The target is the heat shock protein Hsp15 from Geminicoccaceae.

Target sequence: MNASELRLDKWLWHARFARSRDKAAALIQERKVRINGQLATKLHHRLRLGDVVVLNDPSAIRVMRVRGLGLRRGSATDAVELYETLAVETA

Starting nanobody, numbered sequentially along the chain: QVQLQESGGGLVQAGGSLRLSCAVSGITVNKLINYWYRQAPGKQRELVAIILQRGIPVYADSAKGRFTISRDNTKNTVYLQMDNLKPEDTAVYYCNADRKSSDYWGQGTQVTVSS

A model of the two together, with the target as the first chain:
């Protein structure tokens, strides 16, 4: 049986938006992540399939729908299967 | 200071249309990521639509095909056009703005769709 949710910090690491769990935590702590429009403030926020993630980085704003949670941090090919890109807006 | 004011809500029959407005003051609207949310009685607030700084729209599944988010930079206003309204669209609709991770919220406008 697969889990229906995953900690936000772990998902950011699985999806390769961060190179480590510590860097995933930094994204959240620096107020760069929104879930369904709401600012994420907790590392352990429970992310679910279908959630909309906004990653607001100085180089680009990415809006993604969660398509998978990942059982582990896999390859780069595995990572791109965890989300659908809805929009990208570069600086 | 940044202020957001929603308007355009009201009572409408199922199948009807409304256009919500979010007038923004204190900052030019193209420096914001704007969101529309709604909250029905007894339910959690849910995302409806996003418009990015350069105008790229994103829609929640519940809004696709029926709602359109847009922006008029000369009026400094964000819009939500809602067509083919259904009773389940009944909610308080909120405009939100994100500038450099600062949140600004309007007070909300009631939309009621009668069957």
């Amino acid at each position: 049986m697969n889990a229906s949710e995953l900690r936000l910090d772990k998902w950011l690491w699985h999806a390769r938006f961060a190179r480590s769990r510590d860097k995933a935590a930094a994204l959240i702590q620096e107020r760069k992540v929104r879930i369904n429009g709401q600012l994420a403030t907790k590392l352990h926020h429970r992310l679910r399939l279908g959630d909309v993630v906004v990653l607001n980085d100085p180089s680009a704003i990415r809006v993604m729908r969660v398509r998978g949670l990942g059982l582990r941090r896999g390859s780069a090919t595995d990572a791109v299967e965890l989300y659908e890109t809805l929009a990208v807006e570069t600086a | 200071q940044v202020q957001l004011q929603e308007s355009g809500g009201g009572l409408v029959q199922a199948g009807g249309s409304l256009r919500l407005s979010c007038a923004v003051s204190g900052i030019t609207v193209n420096k914001l990521i704007n969101y529309w949310y709604r909250q029905a009685p007894g339910k959690q607030r849910e995302l409806v639509a996003i418009i990015l700084q350069r105008g790229i729209p994103v829609y929640a599944d519940s809004a696709k095909g029926r709602f359109t988010i847009s922006r008029d930079n000369t009026k400094n206003t964000v819009y939500l056009q809602m067509d083919n309204l259904k009773p389940e669209d009944t909610a308080v609709y909120y405009c939100n703005a994100d500038r450099k991770s600062s949140d600004y919220w309007g007070q909300g406008t009631q939309v009621t769709v009668s069957s």

Every structure and every change in binding that follows comes from a computational model, and none is measured.

## Mutant 1: Tyr35 and Ile50

The mutant combining Tyr35 to Phe and Ile50 to Val, modelled with the target, is seemingly a far weaker binder than its parent, the starting design. In CDR1, Tyr35 rests against the target's Arg34 and Gly37, while Phe, lacking the hydroxyl, meets target Val54 instead. In CDR2, the shorter Val gives up Ile50's faint touch on target Val54 and Val63. The binder's Leu47 also loses target Asn36. Either substitution could be responsible, and we keep neither.

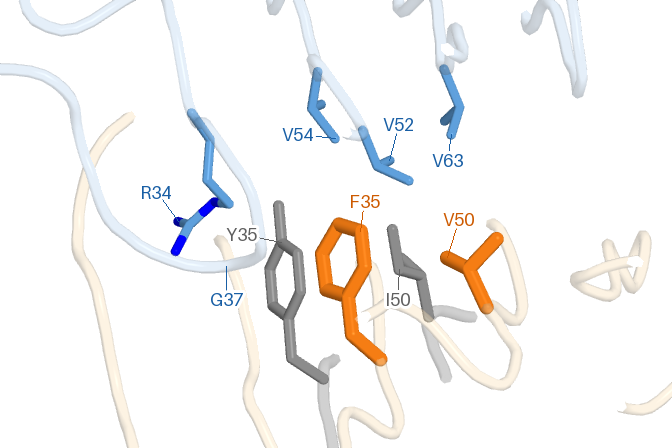
Tyr35 to Phe and Ile50 to Val, with old side chains gray, new ones orange, and target residues, including Arg34, Gly37 and Val54, blue. In every panel, a dashed line is a polar contact in that particular model; some don't hold up in repeat predictions, and the text doesn't count them.

## Mutant 2: Leu52 and Asp103

The predicted outcome for Leu52 to Gly with Asp103 to Pro, compared with the parent, is a large loss. Leu52 in CDR2 lies against target Val63 and Glu89, and Asp103 in CDR3 forms a salt bridge with target Arg34. The mutant removes both a hydrophobic side chain and a charge, but it cannot be placed reliably on the target, so we cannot say which matters more.

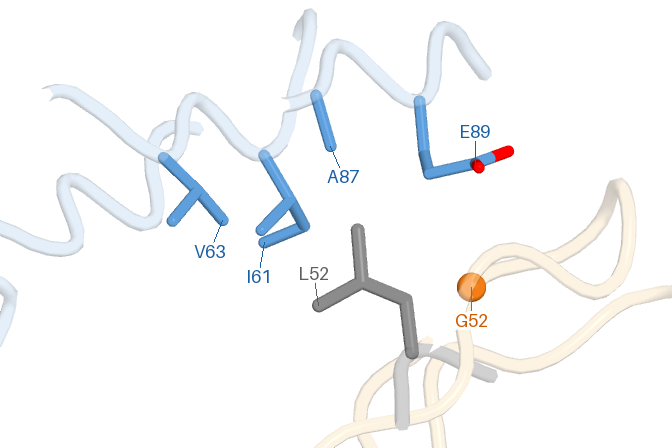
Leu52 to Gly, beside target Ile61, Val63 and Glu89.

## Mutant 3: Leu52

If we change only Leu52 to Met, binding is expected to go down. Met keeps the contacts with target Val63 and Glu89 and even reaches Ile61, so lost contacts are not the explanation. Perhaps branched leucine fits this surface better than a flexible, unbranched chain. Leucine stays.

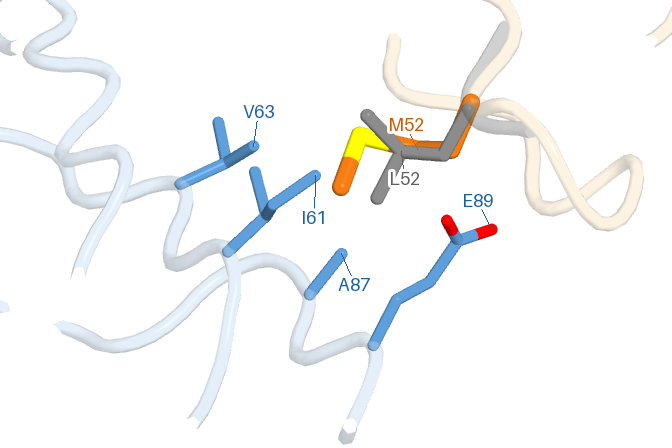
Leu52 to Met, with target Ile61, Val63, Ala87 and Glu89.

## Mutant 4: Ser101 and Ser102

The mutant with Ser101 to Tyr and Ser102 to Gln shows better predicted binding. In CDR3, Ser101 engages only the target's Arg31. Tyr retains a backbone hydrogen bond to that residue, spreads across target Arg31, Lys32 and Asn56, and hydrogen bonds to the Asn56 backbone. Position 102 merely trades a graze of target Arg34 for one of Arg31. Tyrosine's reach is the likelier cause, though the two are not tested separately. This mutant becomes the parent.

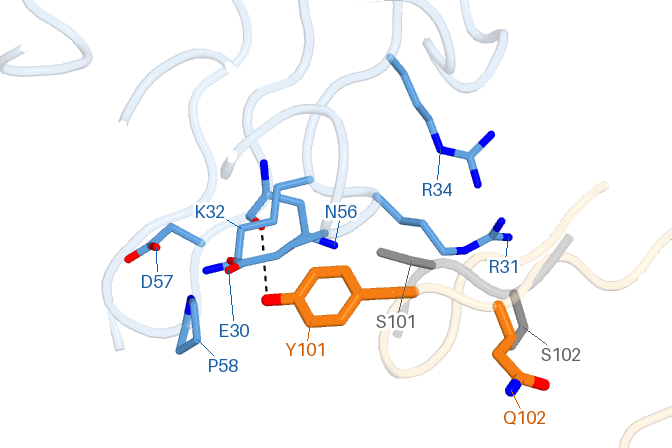
Ser101 to Tyr and Ser102 to Gln, near target Arg31, Lys32, Arg34 and Asn56.

## Mutant 5: Ile56

Next is Ile56 to Ser, and the computed verdict is a gain. This CDR2 isoleucine simply leans on the target's Glu89. Serine stays in contact and adds hydrogen bonds through both its side chain and its backbone, while the neighbouring Gly55 gains a backbone bond to the same glutamate. A small polar residue appears to suit this charged partner, even though the binder's Gln53 loses contact with target Ile61. We carry Ser56 forward.

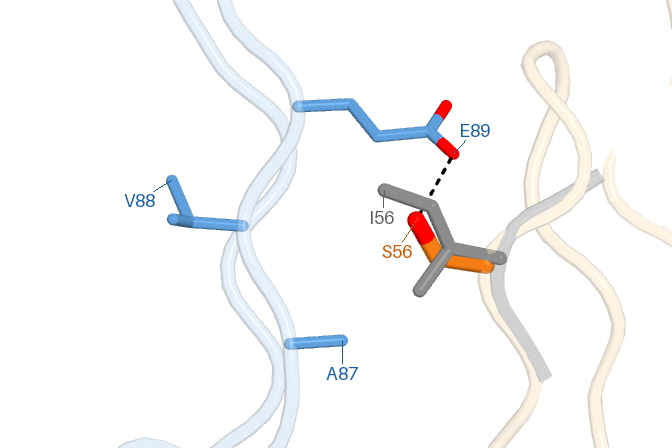
Ile56 to Ser, alongside target Ala87, Val88 and Glu89.

## Mutant 6: Pro57 and Asp103

With Pro57 to Ala and Asp103 to Glu, the modelled nanobody seems no different as a binder. Position 57 has no lasting contact either way. The longer Glu loses Asp103's salt bridges to target Arg31 and Arg34, and the binder's Ile33 loses target Asn56. A new hydrogen bond from binder Asn96 to Arg34 may compensate, or those bridges may contribute little. The parent is unchanged.

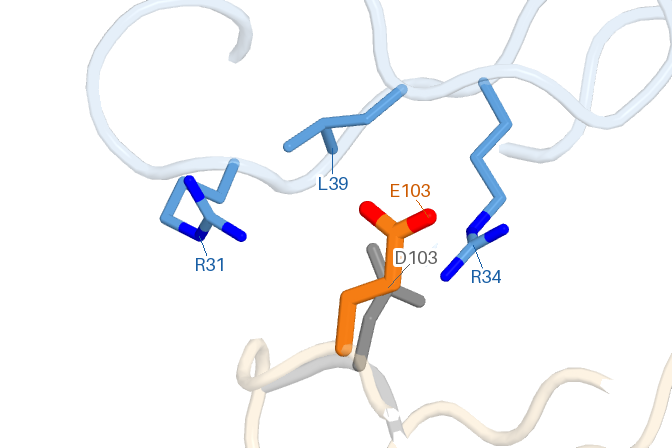
Asp103 to Glu, with target Arg31, Arg34 and Leu39.

## Mutant 7: Ile33 and Leu52

For Ile33 to Met with Leu52 to His, the predicted outcome against the parent is a large loss. Ile33 in CDR1 contacts target Asn56 and Ile61, and Leu52 covers target Ile61, Val63 and Glu89, so together they shield a hydrophobic patch on the target's strands. Polar histidine may suit that patch poorly, but the mutant has no trustworthy binding arrangement to inspect.

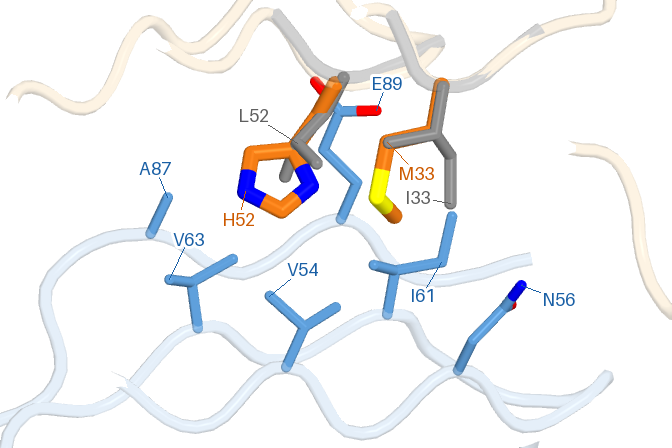
Leu52 to His and Ile33 to Met, laid onto the parent's pose near target Asn56, Ile61, Val63 and Glu89.

## Mutant 8: Asp98

If Asp98 to Ser is applied to the parent, predicted binding goes down. This CDR3 aspartate forms a salt bridge with target Arg34, which neutral serine only brushes. The binder's Tyr35 also loses its hydrogen bond and packing with Arg34, and Ile33 loses target Asn56. We can infer that the negative charge helps hold the arginine where Tyr35 can use it too, and we retain Asp98.

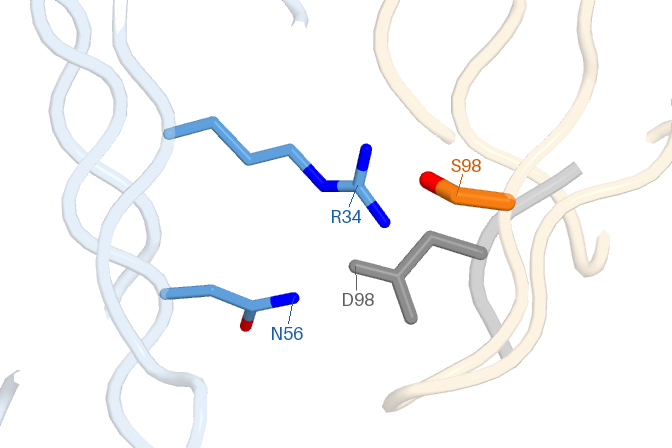
Asp98 to Ser, beside target Arg34 and Asn56.

## Mutant 9: Tyr101 and Gln102

The mutant with Tyr101 to Trp and Gln102 to Asp shows poorer predicted binding. Trp settles against target Glu30 and Arg31, giving up tyrosine's contacts with Lys32 and Asn56, including the bond to the Asn56 backbone. Position 102 still only skims Arg31. Elsewhere in the binder, Lys100 gains a backbone bond to Arg31, and Tyr35 loses its bond to target Arg34. The larger ring probably cannot replace tyrosine's shape and hydroxyl, although Asp102 may share the blame.

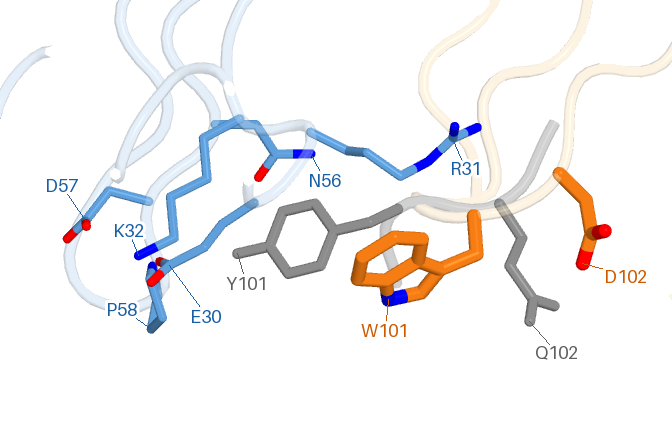
Tyr101 to Trp and Gln102 to Asp, among target Glu30, Arg31, Lys32 and Asn56.

## Mutant 10: Ile50 and Leu52

Now take Ile50 to Leu with Leu52 to Ala. The computed verdict is a large loss. Alanine still touches target Glu89 but falls short of Ile61 and Val63. The binder's Leu50 now sits against Val63 and its Gln53 against Ile61, yet this does not rescue the mutant. Contacts from neighbours seem a poor replacement for Leu52, though Leu50 could carry its own cost.

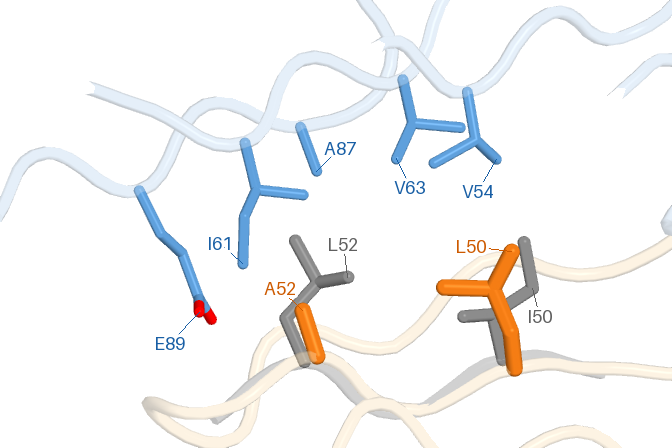
Leu52 to Ala and Ile50 to Leu, facing target Val54, Ile61, Val63 and Glu89.

## Mutant 11: Leu32 and Gln53

The mutant carrying Leu32 to Ala and Gln53 to Pro is, as modelled, seemingly a stronger binder. Position 32 in CDR1 makes no consistent contact before or after. At 53, a backbone hydrogen bond to target Glu89 gives way to a proline ring resting on target Ile61. Proline may extend the hydrophobic cover and stiffen CDR2, but an indirect effect of Ala32 remains possible. Both substitutions join the parent.

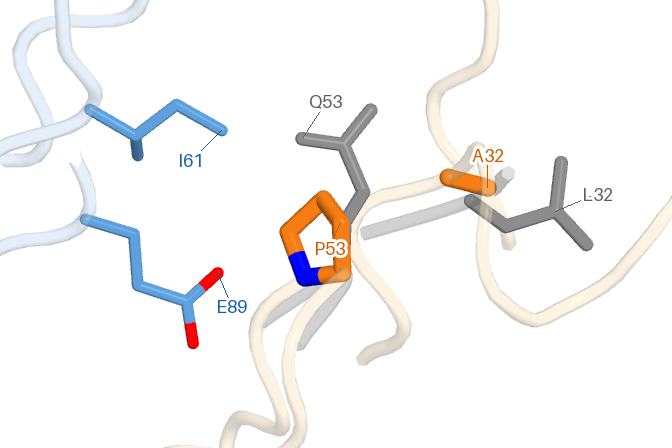
Gln53 to Pro and Leu32 to Ala, with target Ile61 and Glu89.

## Mutant 12: Ile33 and Ser56

Measured only by prediction against this new parent, the outcome for Ile33 to Trp with Ser56 to His is a large loss. Tryptophan may be too bulky for isoleucine's place against target Asn56 and Ile61, and histidine may disrupt serine's hydrogen bonds to target Glu89. Both ideas are conjecture, because no dependable complex emerges.

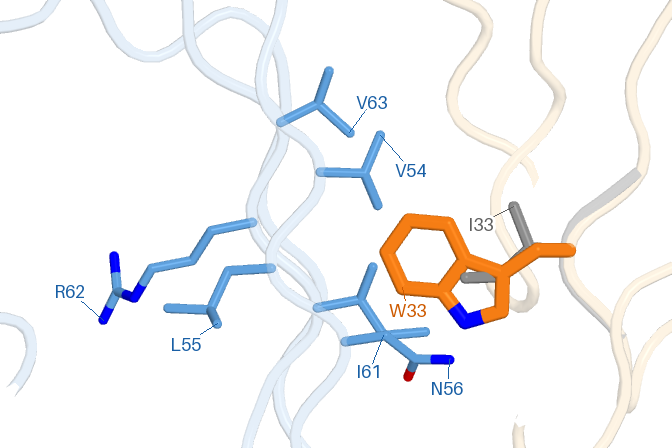
Ile33 to Trp, overlaid on the parent's pose near target Val54, Asn56, Ile61 and Val63.

## Mutant 13: Leu52

If we change Leu52 to Phe, binding is expected to fall sharply. The ring keeps all of leucine's target partners, Ile61, Val63 and Glu89, and adds Ala87. However, the binder's Gly55 and Ser56 lose their hydrogen bonds to Glu89. The extra bulk plausibly displaces the loop, so touching more of the target comes at the price of well-placed polar bonds.

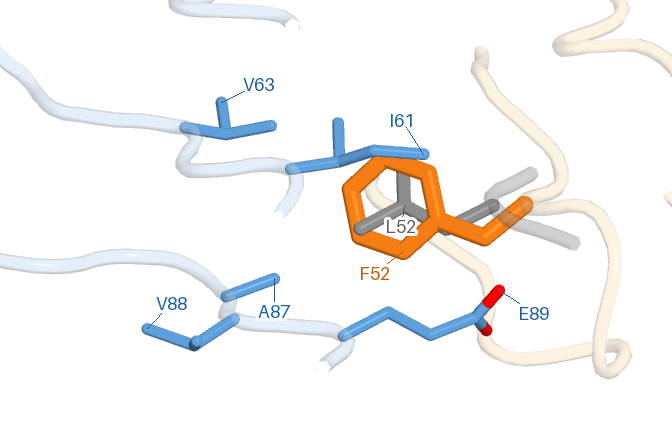
Leu52 to Phe, next to target Ile61, Val63, Ala87 and Glu89.

## Mutant 14: Pro53 and Gly55

The mutant with Pro53 to Met and Gly55 to Asn shows essentially unchanged predicted binding. Met preserves the contact with target Ile61 and adds a backbone hydrogen bond to target Glu89, while Asn maintains glycine's backbone bond to that residue. The added bond may be offset by the loss of proline's rigidity. We stay with the parent.

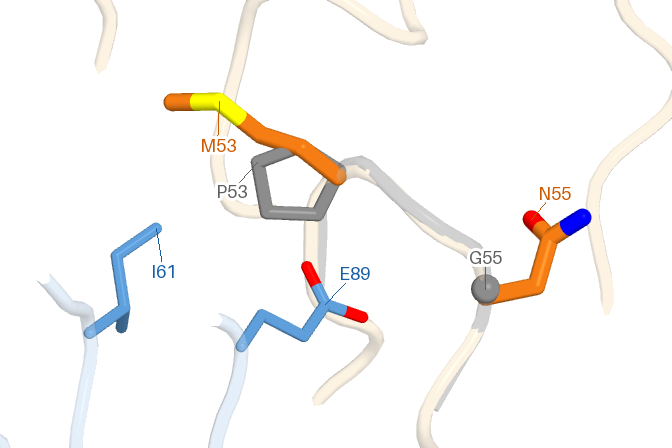
Pro53 to Met and Gly55 to Asn, beside target Ile61 and Glu89.

## Mutant 15: Ile33 and Leu52

Consider Ile33 to Ser with Leu52 to His. The computed verdict is a large loss. Two hydrophobic side chains that share target Ile61 become polar, and the mutant finds no convincing placement. Histidine at 52 is common to this and mutant 7, which makes it a suspect, but position 33 changes both times.

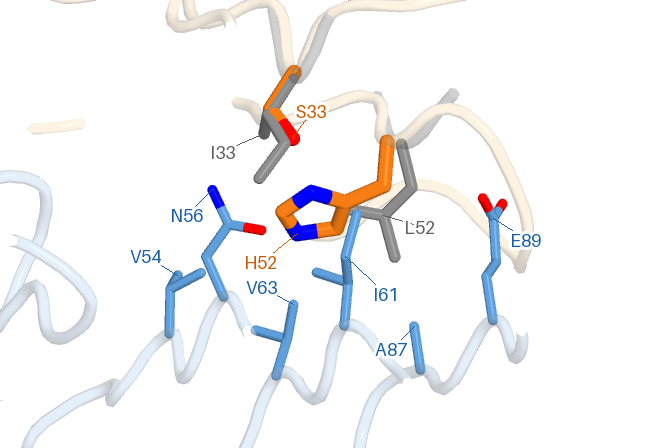
Leu52 to His and Ile33 to Ser, superimposed on the parent's pose with target Asn56, Ile61, Val63 and Glu89.

## Mutant 16: Leu52 and Asp98

With Leu52 to Val and Asp98 to Gly, the modelled nanobody is seemingly a far weaker binder. The shorter valine retains target Glu89 but loses Ile61 and Val63, and the binder's Gly55 and Ser56 no longer hydrogen bond to Glu89. Glycine at 98 removes the salt bridge to target Arg34. Both substitutions probably contribute, and neither is kept.

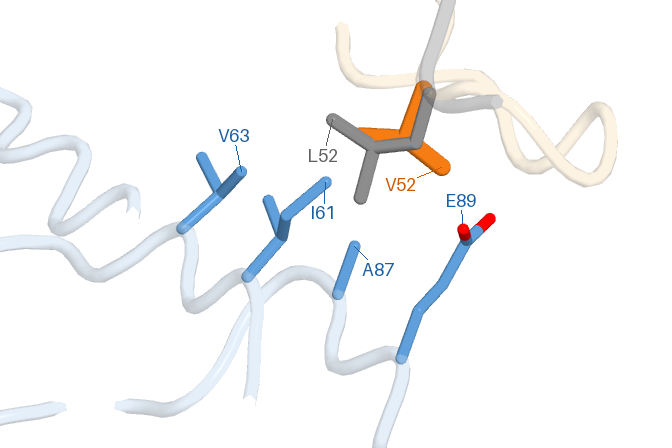
Leu52 to Val, opposite target Ile61, Val63, Ala87 and Glu89.

## What the predictions favor

The best design is mutant 11, which is predicted to bind far better than the start, through a confidently modelled interface. It carries Leu32 to Ala, Gln53 to Pro, Ile56 to Ser, Ser101 to Tyr and Ser102 to Gln.

Final sequence: QVQLQESGGGLVQAGGSLRLSCAVSGITVNKAINYWYRQAPGKQRELVAIILPRGSPVYADSAKGRFTISRDNTKNTVYLQMDNLKPEDTAVYYCNADRKYQDYWGQGTQVTVSS

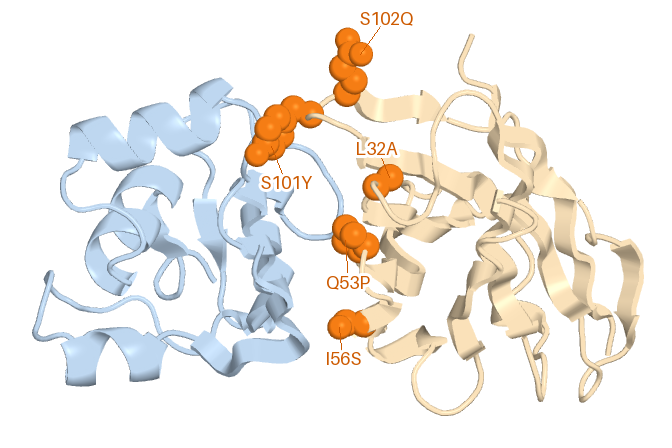
The whole final complex, with the target pale blue, the binder pale orange, and side chains that differ from the start as orange spheres.

So what does this target want? Over its Ile61 and Val63, the predictions favor medium-sized hydrophobic side chains, above all the binder's Leu52, supported by Ile33 and by Pro or Met at 53. Every mutant that replaces Leu52 fares worse, though only Met and Phe are tested alone, and Ile33 never changes by itself. At target Glu89, they favor a small hydrogen-bonding residue, Ser56, with the CDR2 backbone close enough to bond as well.

On the target's basic patch, they favor a negative charge at binder position 98 and tyrosine at 35 for Arg34, and tyrosine at 101 to span target Arg31, Lys32 and Asn56. Binder positions 55, 57 and 103 tolerate Asn, Ala and Glu respectively. The framework contacts, such as Tyr37 with target Gly37 and Asp61 with target Arg65, remain untested. The changes to avoid are those that resize Leu52 or make it polar, neutralize Asp98, or add bulk at the expense of existing hydrogen bonds.